# Side-chain replacements in a nanobody against a RelE/StbE family toxin

A phenylalanine on a β-strand stood out in the modelled binding site, where the nanobody's framework, CDR2 and CDR3 all met it. It belonged to the target, a type II toxin-antitoxin system mRNA interferase toxin of the RelE/StbE family from Candidatus Beckwithbacteria. Every structure and binding effect described here was computed, not measured.

Target sequence: MTGKTVKIEFSSAFSRHLKKLNPQIRKKLPALMVIFSGDPFHRRLKTHKLTGKLKDKYTFSLAPNLRIVFTFIDNNQTALFIDIGAHNQVYR

Starting nanobody (VHH) sequence: DVQLVESGGGLVQPGGSLRLSCAASGFTFSDYTMGWFRQAPGKEREFIGSIAGRGGIEFYAVSEKGRFTISRDNSKNTLYLQMNSLRPEDTAVYYCAASSDMLIFLEVDYWGQGTLVTVSS

This is the structural model for those sequences.
Amino acid sequence: MTGKTVKIEFSSAFSRHLKKLNPQIRKKLPALMVIFSGDPFHRRLKTHKLTGKLKDKYTFSLAPNLRIVFTFIDNNQTALFIDIGAHNQVYR
Amino acid sequence: DVQLVESGGGLVQPGGSLRLSCAASGFTFSDYTMGWFRQAPGKEREFIGSIAGRGGIEFYAVSEKGRFTISRDNSKNTLYLQMNSLRPEDTAVYYCAASSDMLIFLEVDYWGQGTLVTVSS
Repeated sequence: MTGKTVKIEFSSAFSRHLKKLNPQIRKKLPALMVIFSGDPFHRRLKTHKLTGKLKDKYTFSLAPNLRIVFTFIDNNQTALFIDIGAHNQVYR
Repeated sequence: DVQLVESGGGLVQPGGSLRLSCAASGFTFSDYTMGWFRQAPGKEREFIGSIAGRGGIEFYAVSEKGRFTISRDNSKNTLYLQMNSLRPEDTAVYYCAASSDMLIFLEVDYWGQGTLVTVSS
């Protein structure tokens, strides 16, 4: 039923912040990307939709204090990874 | 010995299309993430996108806005880049890359020699 995977696109802000992360944390991302591409709302991701100024955007957990902000594009076939940051920073 | 050989570059008019190929040898192709980078004159090499060896996860830099599509054929050890709606700013040398890490833009294990794409009237 879910043989399709979601494509992932990322912004320059995302890549800059990813490069600055502790390597041990960065190493978690590949496994999460596998899970995400099959089901962006998989329970392990703790994905939730943002409200207010960030409506149409979502976050999922990279690490206990770090979340990835993303949105869907191309009729939900692609997820754009916008940014990474601490919980209170990515909600601004 | 590892080899990545790009082909399909050339001169194309704005709005046109090109398909680049990268023939790979010397490693287990399906175990590697394959990606495309490009370098315009006077600029730093930039990541375009990648596709994982298993699972086929595609990962792109946002600047392309869906104009470029990456694919691979593991039975032929070949990576492809379909480029549509080409613009003069797409003029660059395009490089094939391979990495055992899915986050190929952080660390590349092997580079190709590059193929030149020129978009001009």

Residues are numbered sequentially along each chain, not by an antibody scheme. That phenylalanine was target F10. Binder E58, Y60 and V62 ran along its strand, forming backbone hydrogen bonds with target I8 and F10, while the binder's CDR3 laid M102, L103, F105 and L106 against the neighbouring helices. Each variant below was made from the incumbent, the best design up to that point, and every replacement was in the binder.

1. The I57M/E58F/F59Y variant was predicted to bind more weakly than the incumbent, here the starting design. In CDR2, I57 had rested on target V34 and S37, E58 had formed a salt bridge with target K7, and F59 had covered target I8, F10 and M33. The variant could not be placed reliably on the target. Losing the acidic partner of the lysine was a plausible cost, but it could not be separated from the other replacements.

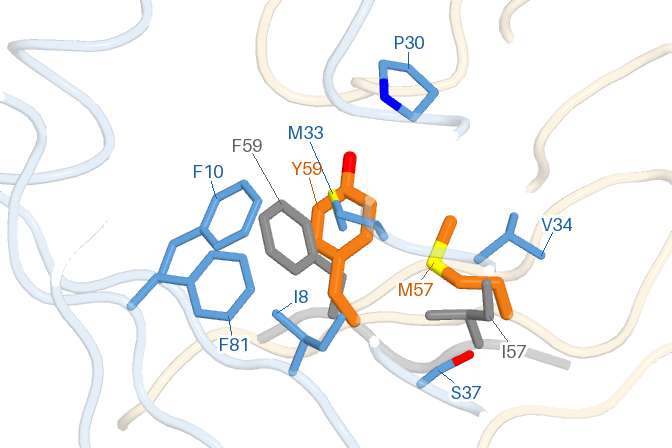
Binder replacements F59Y and I57M near target I8, F10, M33, V34 and S37, with old side chains in gray, new ones in orange and target residues in blue. Throughout, dashed lines are the polar contacts of just the one model drawn; the text follows the consensus of the predictions, so the two can differ.

2. F105Y gave a looser predicted binder than the incumbent. In CDR3, F105 had sat against target F10, S15 and L18, between the strand and a helix, and no dependable pose emerged with tyrosine. Since the only addition was a hydroxyl, this largely nonpolar spot probably lacked either the room or a hydrogen-bond partner for it.

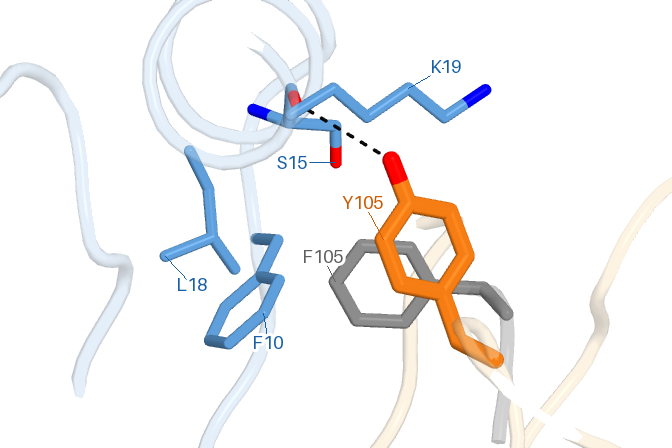
Binder F105Y beside target F10, S15, L18 and K19.

3. With D101G/F105M/L106F, the nanobody ended up binding far worse in the prediction. These CDR3 positions had played different parts: D101 only grazed target P30, F105 met target F10, S15 and L18, and L106 lay along target K19 and R26. The variant's placement was uncertain. Glycine may have loosened the loop, or the reshaped hydrophobic pair may have fitted poorly.

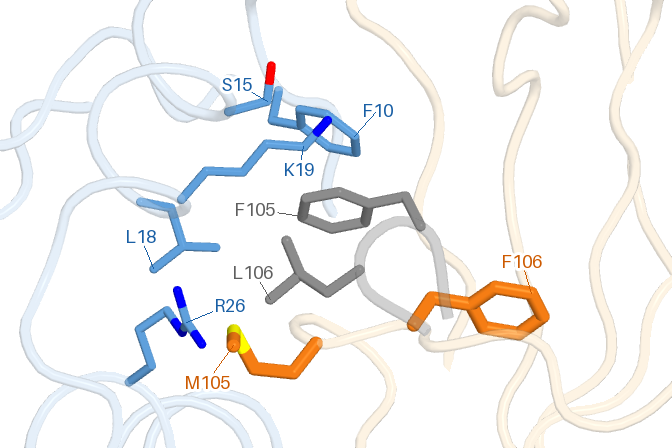
Binder F105M and L106F, overlaid on the earlier design's pose, with target F10, S15, L18, K19 and R26.

4. The binder with F59T/L106V was predicted to outbind the incumbent, and both replacements were carried forward. In CDR2, T59 kept the contact with target F10 but gave up target I8 and M33. In CDR3, V106 kept target R26 and let go of target K19. Elsewhere, framework F47 lost its contact with target F10, while binder L103 gained target F10, L18 and R26. The smaller side chains may have let CDR3 settle closer, although neither was tested alone. The new contacts appeared at an unchanged residue, which is a reason to inspect the whole interface after any replacement.

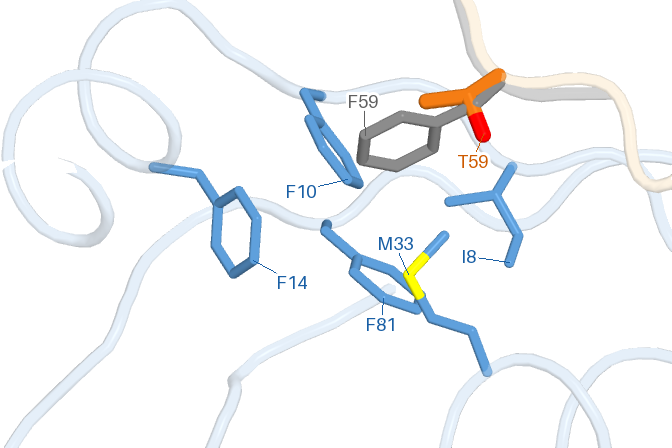
Binder F59T among target I8, F10, F14, M33 and F81.

5. G55H/T59F/D101N was predicted to reduce affinity relative to the incumbent. G55 in CDR2 had made no lasting contact, T59 had touched target F10, and D101 had only brushed target P30. No trustworthy complex was obtained. Restoring the large ring at position 59 may have undone the previous gain, though the other replacements could also have contributed.

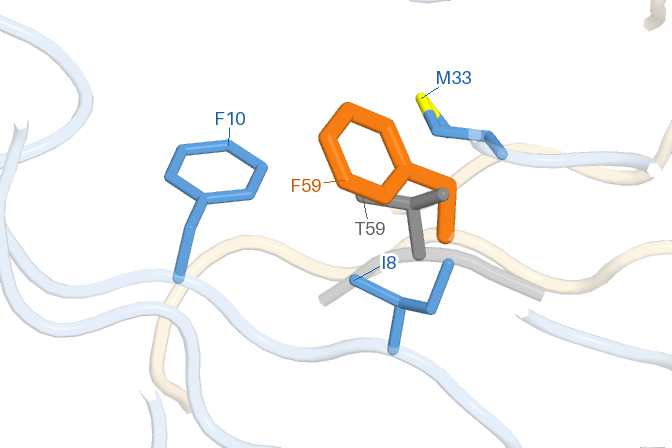
Binder T59F beside target I8, F10 and M33.

6. For M102I/F105N, the computed verdict was greatly weakened binding. M102 in CDR3 had lain against target P30 and M33, and F105 by now reached target K19 as well as F10, S15 and L18. Without a reliable pose, the explanation rested on chemistry: asparagine brought a polar amide to a hydrophobic patch, and isoleucine put a stiffer, branched chain in place of a flexible one.

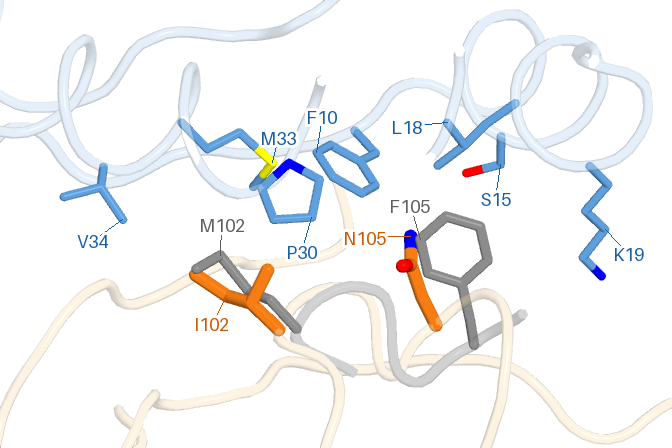
Binder F105N and M102I with target F10, S15, L18, P30 and M33.

7. The L103Y/F105G variant had far weaker predicted binding than the incumbent. L103 had nestled among target F10, L18, R26, L29 and P30, next to the patch held by binder F105. The variant found no convincing position. Glycine removed the side chain from one site while tyrosine probably crowded the other, and either change could have been costly.

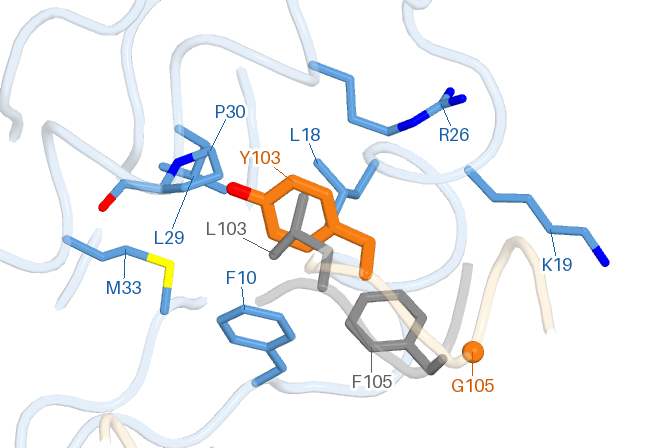
Binder L103Y and F105G with target F10, L18, K19, R26, L29 and P30.

8. L103I produced a binder predicted to be about as tight as the incumbent. I103 retained target L18 and L29 but lost target F10, R26 and P30, and binder F105 slipped away from target L18. An aliphatic side chain of the same size apparently sufficed, so fewer contacts did not have to mean a worse design. The incumbent kept its leucine.

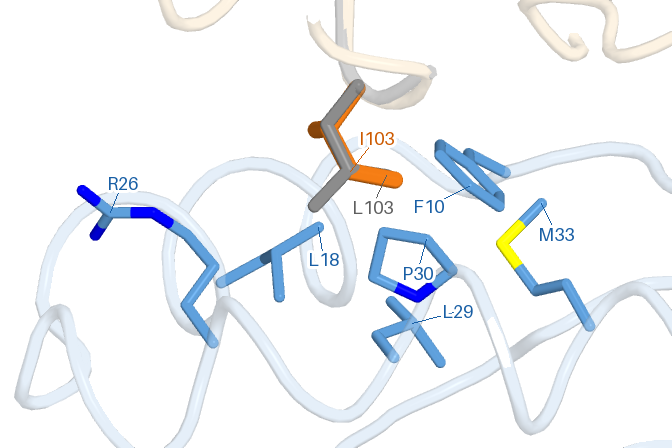
Binder L103I among target F10, L18, R26, L29, P30 and M33.

9. As for T59F/F105W, the nanobody was expected to bind worse. Both T59 and F105 had touched target F10, and both were exchanged for larger aromatic residues. Crowding around the target's ring was a reasonable inference, but there was no well-defined pose in which to check it.

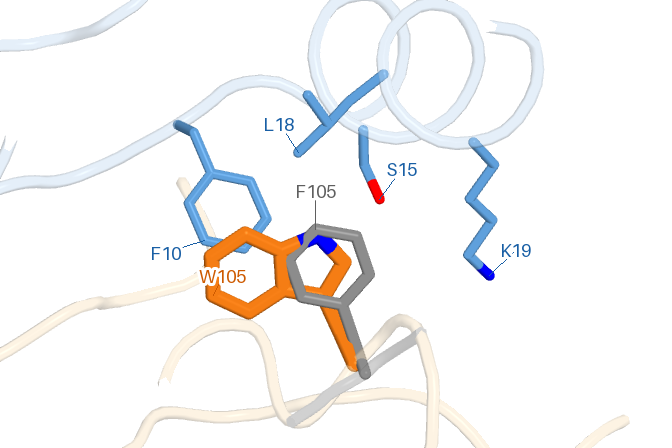
Binder F105W beside target F10, S15, L18 and K19.

10. The binder with E58D/M102N/F105W fell far short of the incumbent in predicted binding, and its position on the target was unresolved. Aspartate kept the charge of E58 but had less reach toward target K7. Asparagine made position 102 polar where methionine had covered target P30 and M33, and tryptophan again added bulk near target F10. Any of these could have mattered.

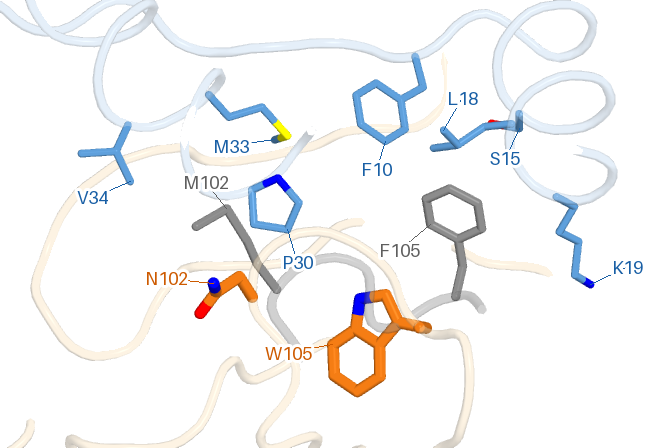
Binder F105W and M102N, overlaid on the earlier design's pose, with target F10, S15, L18, P30 and M33.

11. F105I was predicted to reduce affinity sharply. The phenylalanine's contacts with target F10, S15, L18 and K19 gave way to no credible arrangement. As a lone replacement, it showed that hydrophobicity was not enough at this position. Isoleucine branches right next to the backbone, which may have limited its reach or strained the loop.

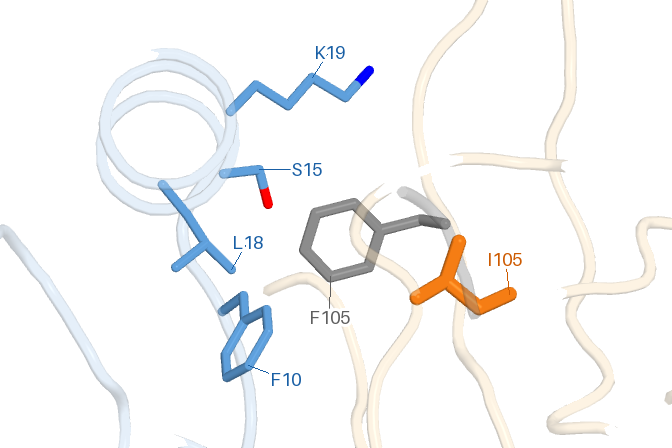
Binder F105I beside target F10, S15, L18 and K19.

12. For L103D/F105K, the prediction was much weaker binding than the incumbent's. L103 and F105 had shared target F10 and L18, with the leucine also reaching target L29 and P30. No reliable pose remained. Burying charges against these nonpolar residues would mean stripping away their water, a cost that nearby target R26 apparently could not offset by pairing with the aspartate.

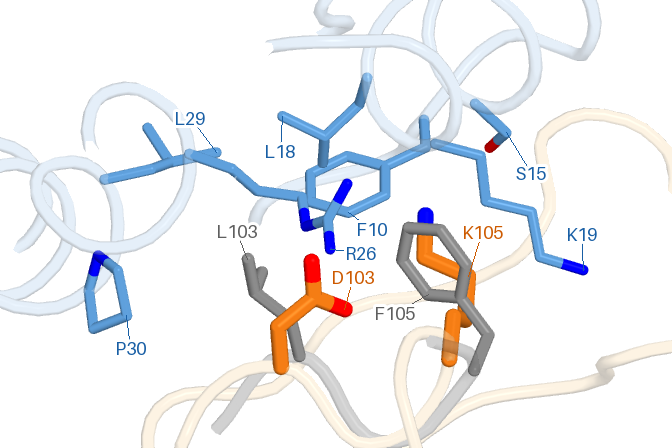
Binder L103D and F105K, overlaid on the earlier design's pose, with target F10, L18, K19, R26 and L29.

13. The T59I/F105Y/V106Y variant had far weaker computed binding than the incumbent and could not be positioned with confidence. T59 and F105 had flanked target F10, and V106 had leaned on target R26. F105Y had already been unfavorable alone, and enlarging positions 59 and 106 may have added to the penalty.

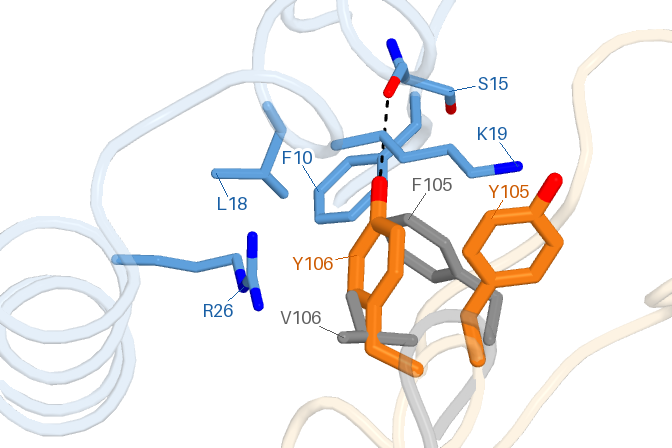
Binder V106Y and F105Y with target F10, S15, L18, K19 and R26.

14. M34V/F105L yielded a tighter predicted binder, which became the incumbent. L105 touched the same target residues as the phenylalanine had: F10, S15, L18 and K19. Binder V106 gained target L18, while binder L103 lost target F10. Leucine branches one carbon farther from the backbone than isoleucine, which may have let it fill this patch more comfortably. Binder position 34, in CDR1, had no stable target contact before or after, but an indirect contribution could not be excluded.

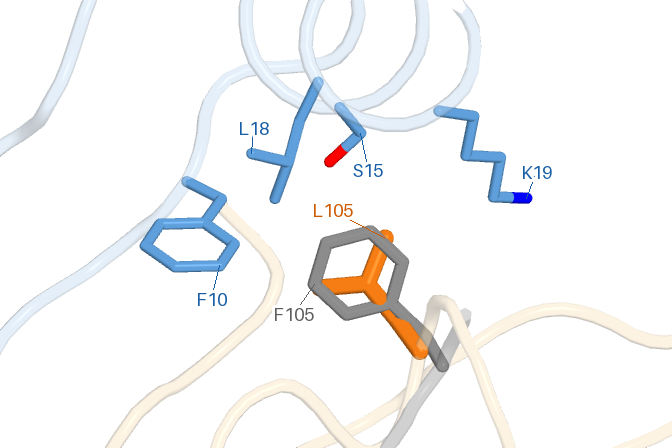
Binder F105L beside target F10, S15, L18 and K19.

15. With G56Y, the nanobody was predicted to bind about as well as before. Neither glycine nor tyrosine at this CDR2 position engaged the target consistently, so the ring seemed to be tolerated without adding anything. The incumbent was unchanged.

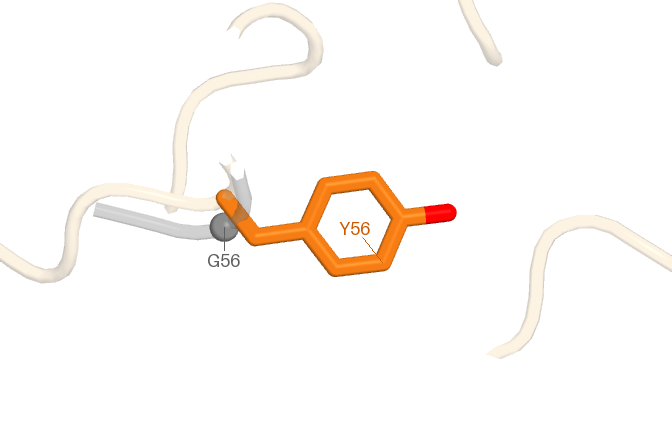
Binder G56Y, with no target residue near enough to be drawn.

16. The binder with R54K/G55H/G56Y surpassed the incumbent in modelled binding, and all three CDR2 replacements were kept. G55 had only skimmed target T5, whereas H55 rested against target V34 on a helix. Positions 54 and 56 made no persistent contact in either design. The histidine's packing was the most visible explanation, but it was never tested alone, and G55H had also been part of the unsuccessful variant 5.

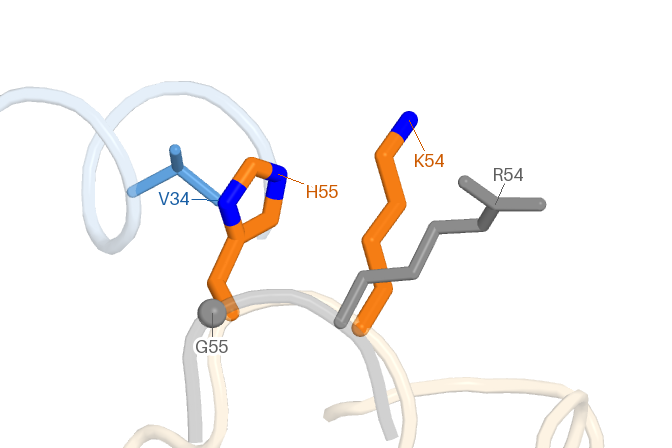
Binder G55H and R54K with target V34.

17. A52D was predicted to enhance affinity and was carried forward. Neither alanine nor aspartate at this CDR2 position made a sustained contact with the target, so the contacts did not explain the gain. An effect on loop shape or overall charge was possible but unproven.

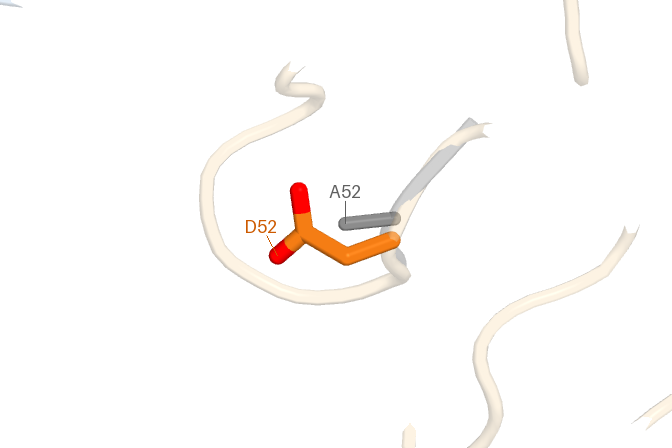
Binder A52D, with no target residue near enough to be drawn.

18. For I57L/L103K, the computed result was greatly weakened binding, with no settled pose. I57 had contacted target V34 and S37, and L103 had fitted among target L18, R26, L29 and P30. Lysine was the likelier culprit, since it brought a positive charge to a nonpolar surface beside an arginine, although the milder I57L was not tested separately.

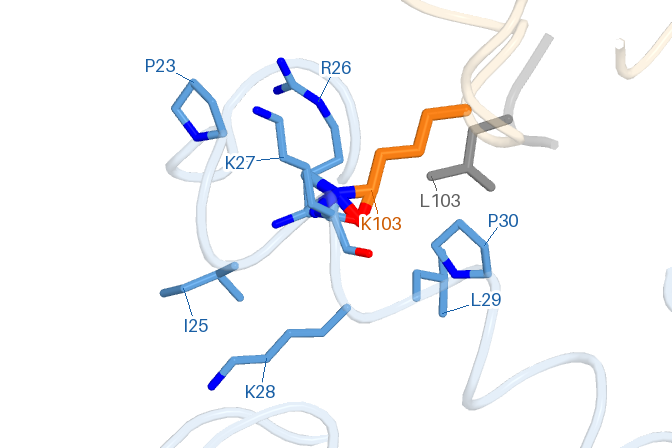
Binder L103K near target I25, R26, K27, L29 and P30.

19. The E58Y/L103W/V106N variant was predicted to bind far more weakly than the incumbent. Tyrosine removed the charge that had paired with target K7, tryptophan was probably too large for the leucine's place by target L29 and P30, and asparagine made polar a position that had touched target L18 and R26. No dependable complex was available to distinguish these effects.

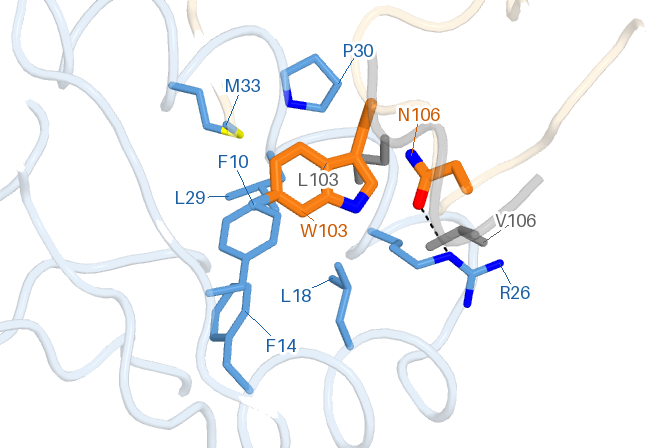
Binder L103W and V106N with target F10, L18, R26, L29 and P30.

The best design overall was variant 17, which carried M34V/A52D/R54K/G55H/G56Y/F59T/F105L/L106V. It was predicted to bind far better than the starting nanobody, and its interface was modelled with confidence.

Final sequence: DVQLVESGGGLVQPGGSLRLSCAASGFTFSDYTVGWFRQAPGKEREFIGSIDGKHYIETYAVSEKGRFTISRDNSKNTLYLQMNSLRPEDTAVYYCAASSDMLILVEVDYWGQGTLVTVSS

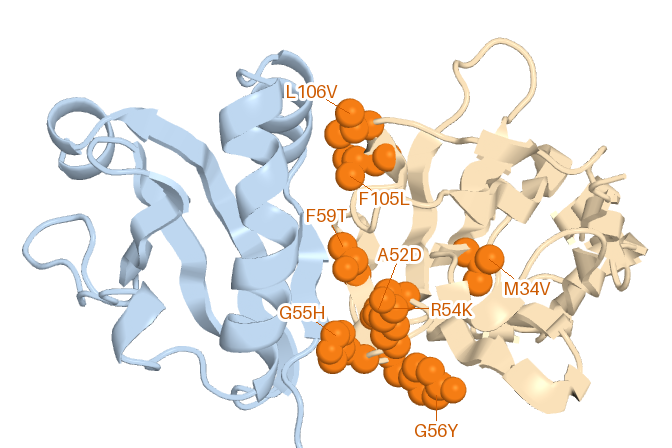
The whole final complex, with the target in pale blue, the binder in pale orange and side chains that differ from the start as orange spheres.

Taken together, the predictions favored a binder that paired with the target's strand and covered the adjoining helices with moderately sized nonpolar side chains. Along the strand, binder E58, Y60 and V62 supplied backbone hydrogen bonds, and E58 added a salt bridge to target K7. Every variant that replaced this glutamate fared worse, though always alongside other changes. Small T59 was preferred beside target F10 in the combinations tried, while binder H55 and I57 covered target V34. Aspartate was favored at binder position 52 for reasons the contacts left open.

In CDR3, the predictions favored M102 against target P30 and M33, leucine or isoleucine at 103 against target L18 and L29, leucine at 105 against target F10 and S15, and compact V106 against target L18 and R26. The clearest things to avoid were tyrosine and isoleucine at 105, each unfavorable on its own. Combined replacements also argued against charged, polar or oversized side chains across binder positions 102, 103, 105 and 106.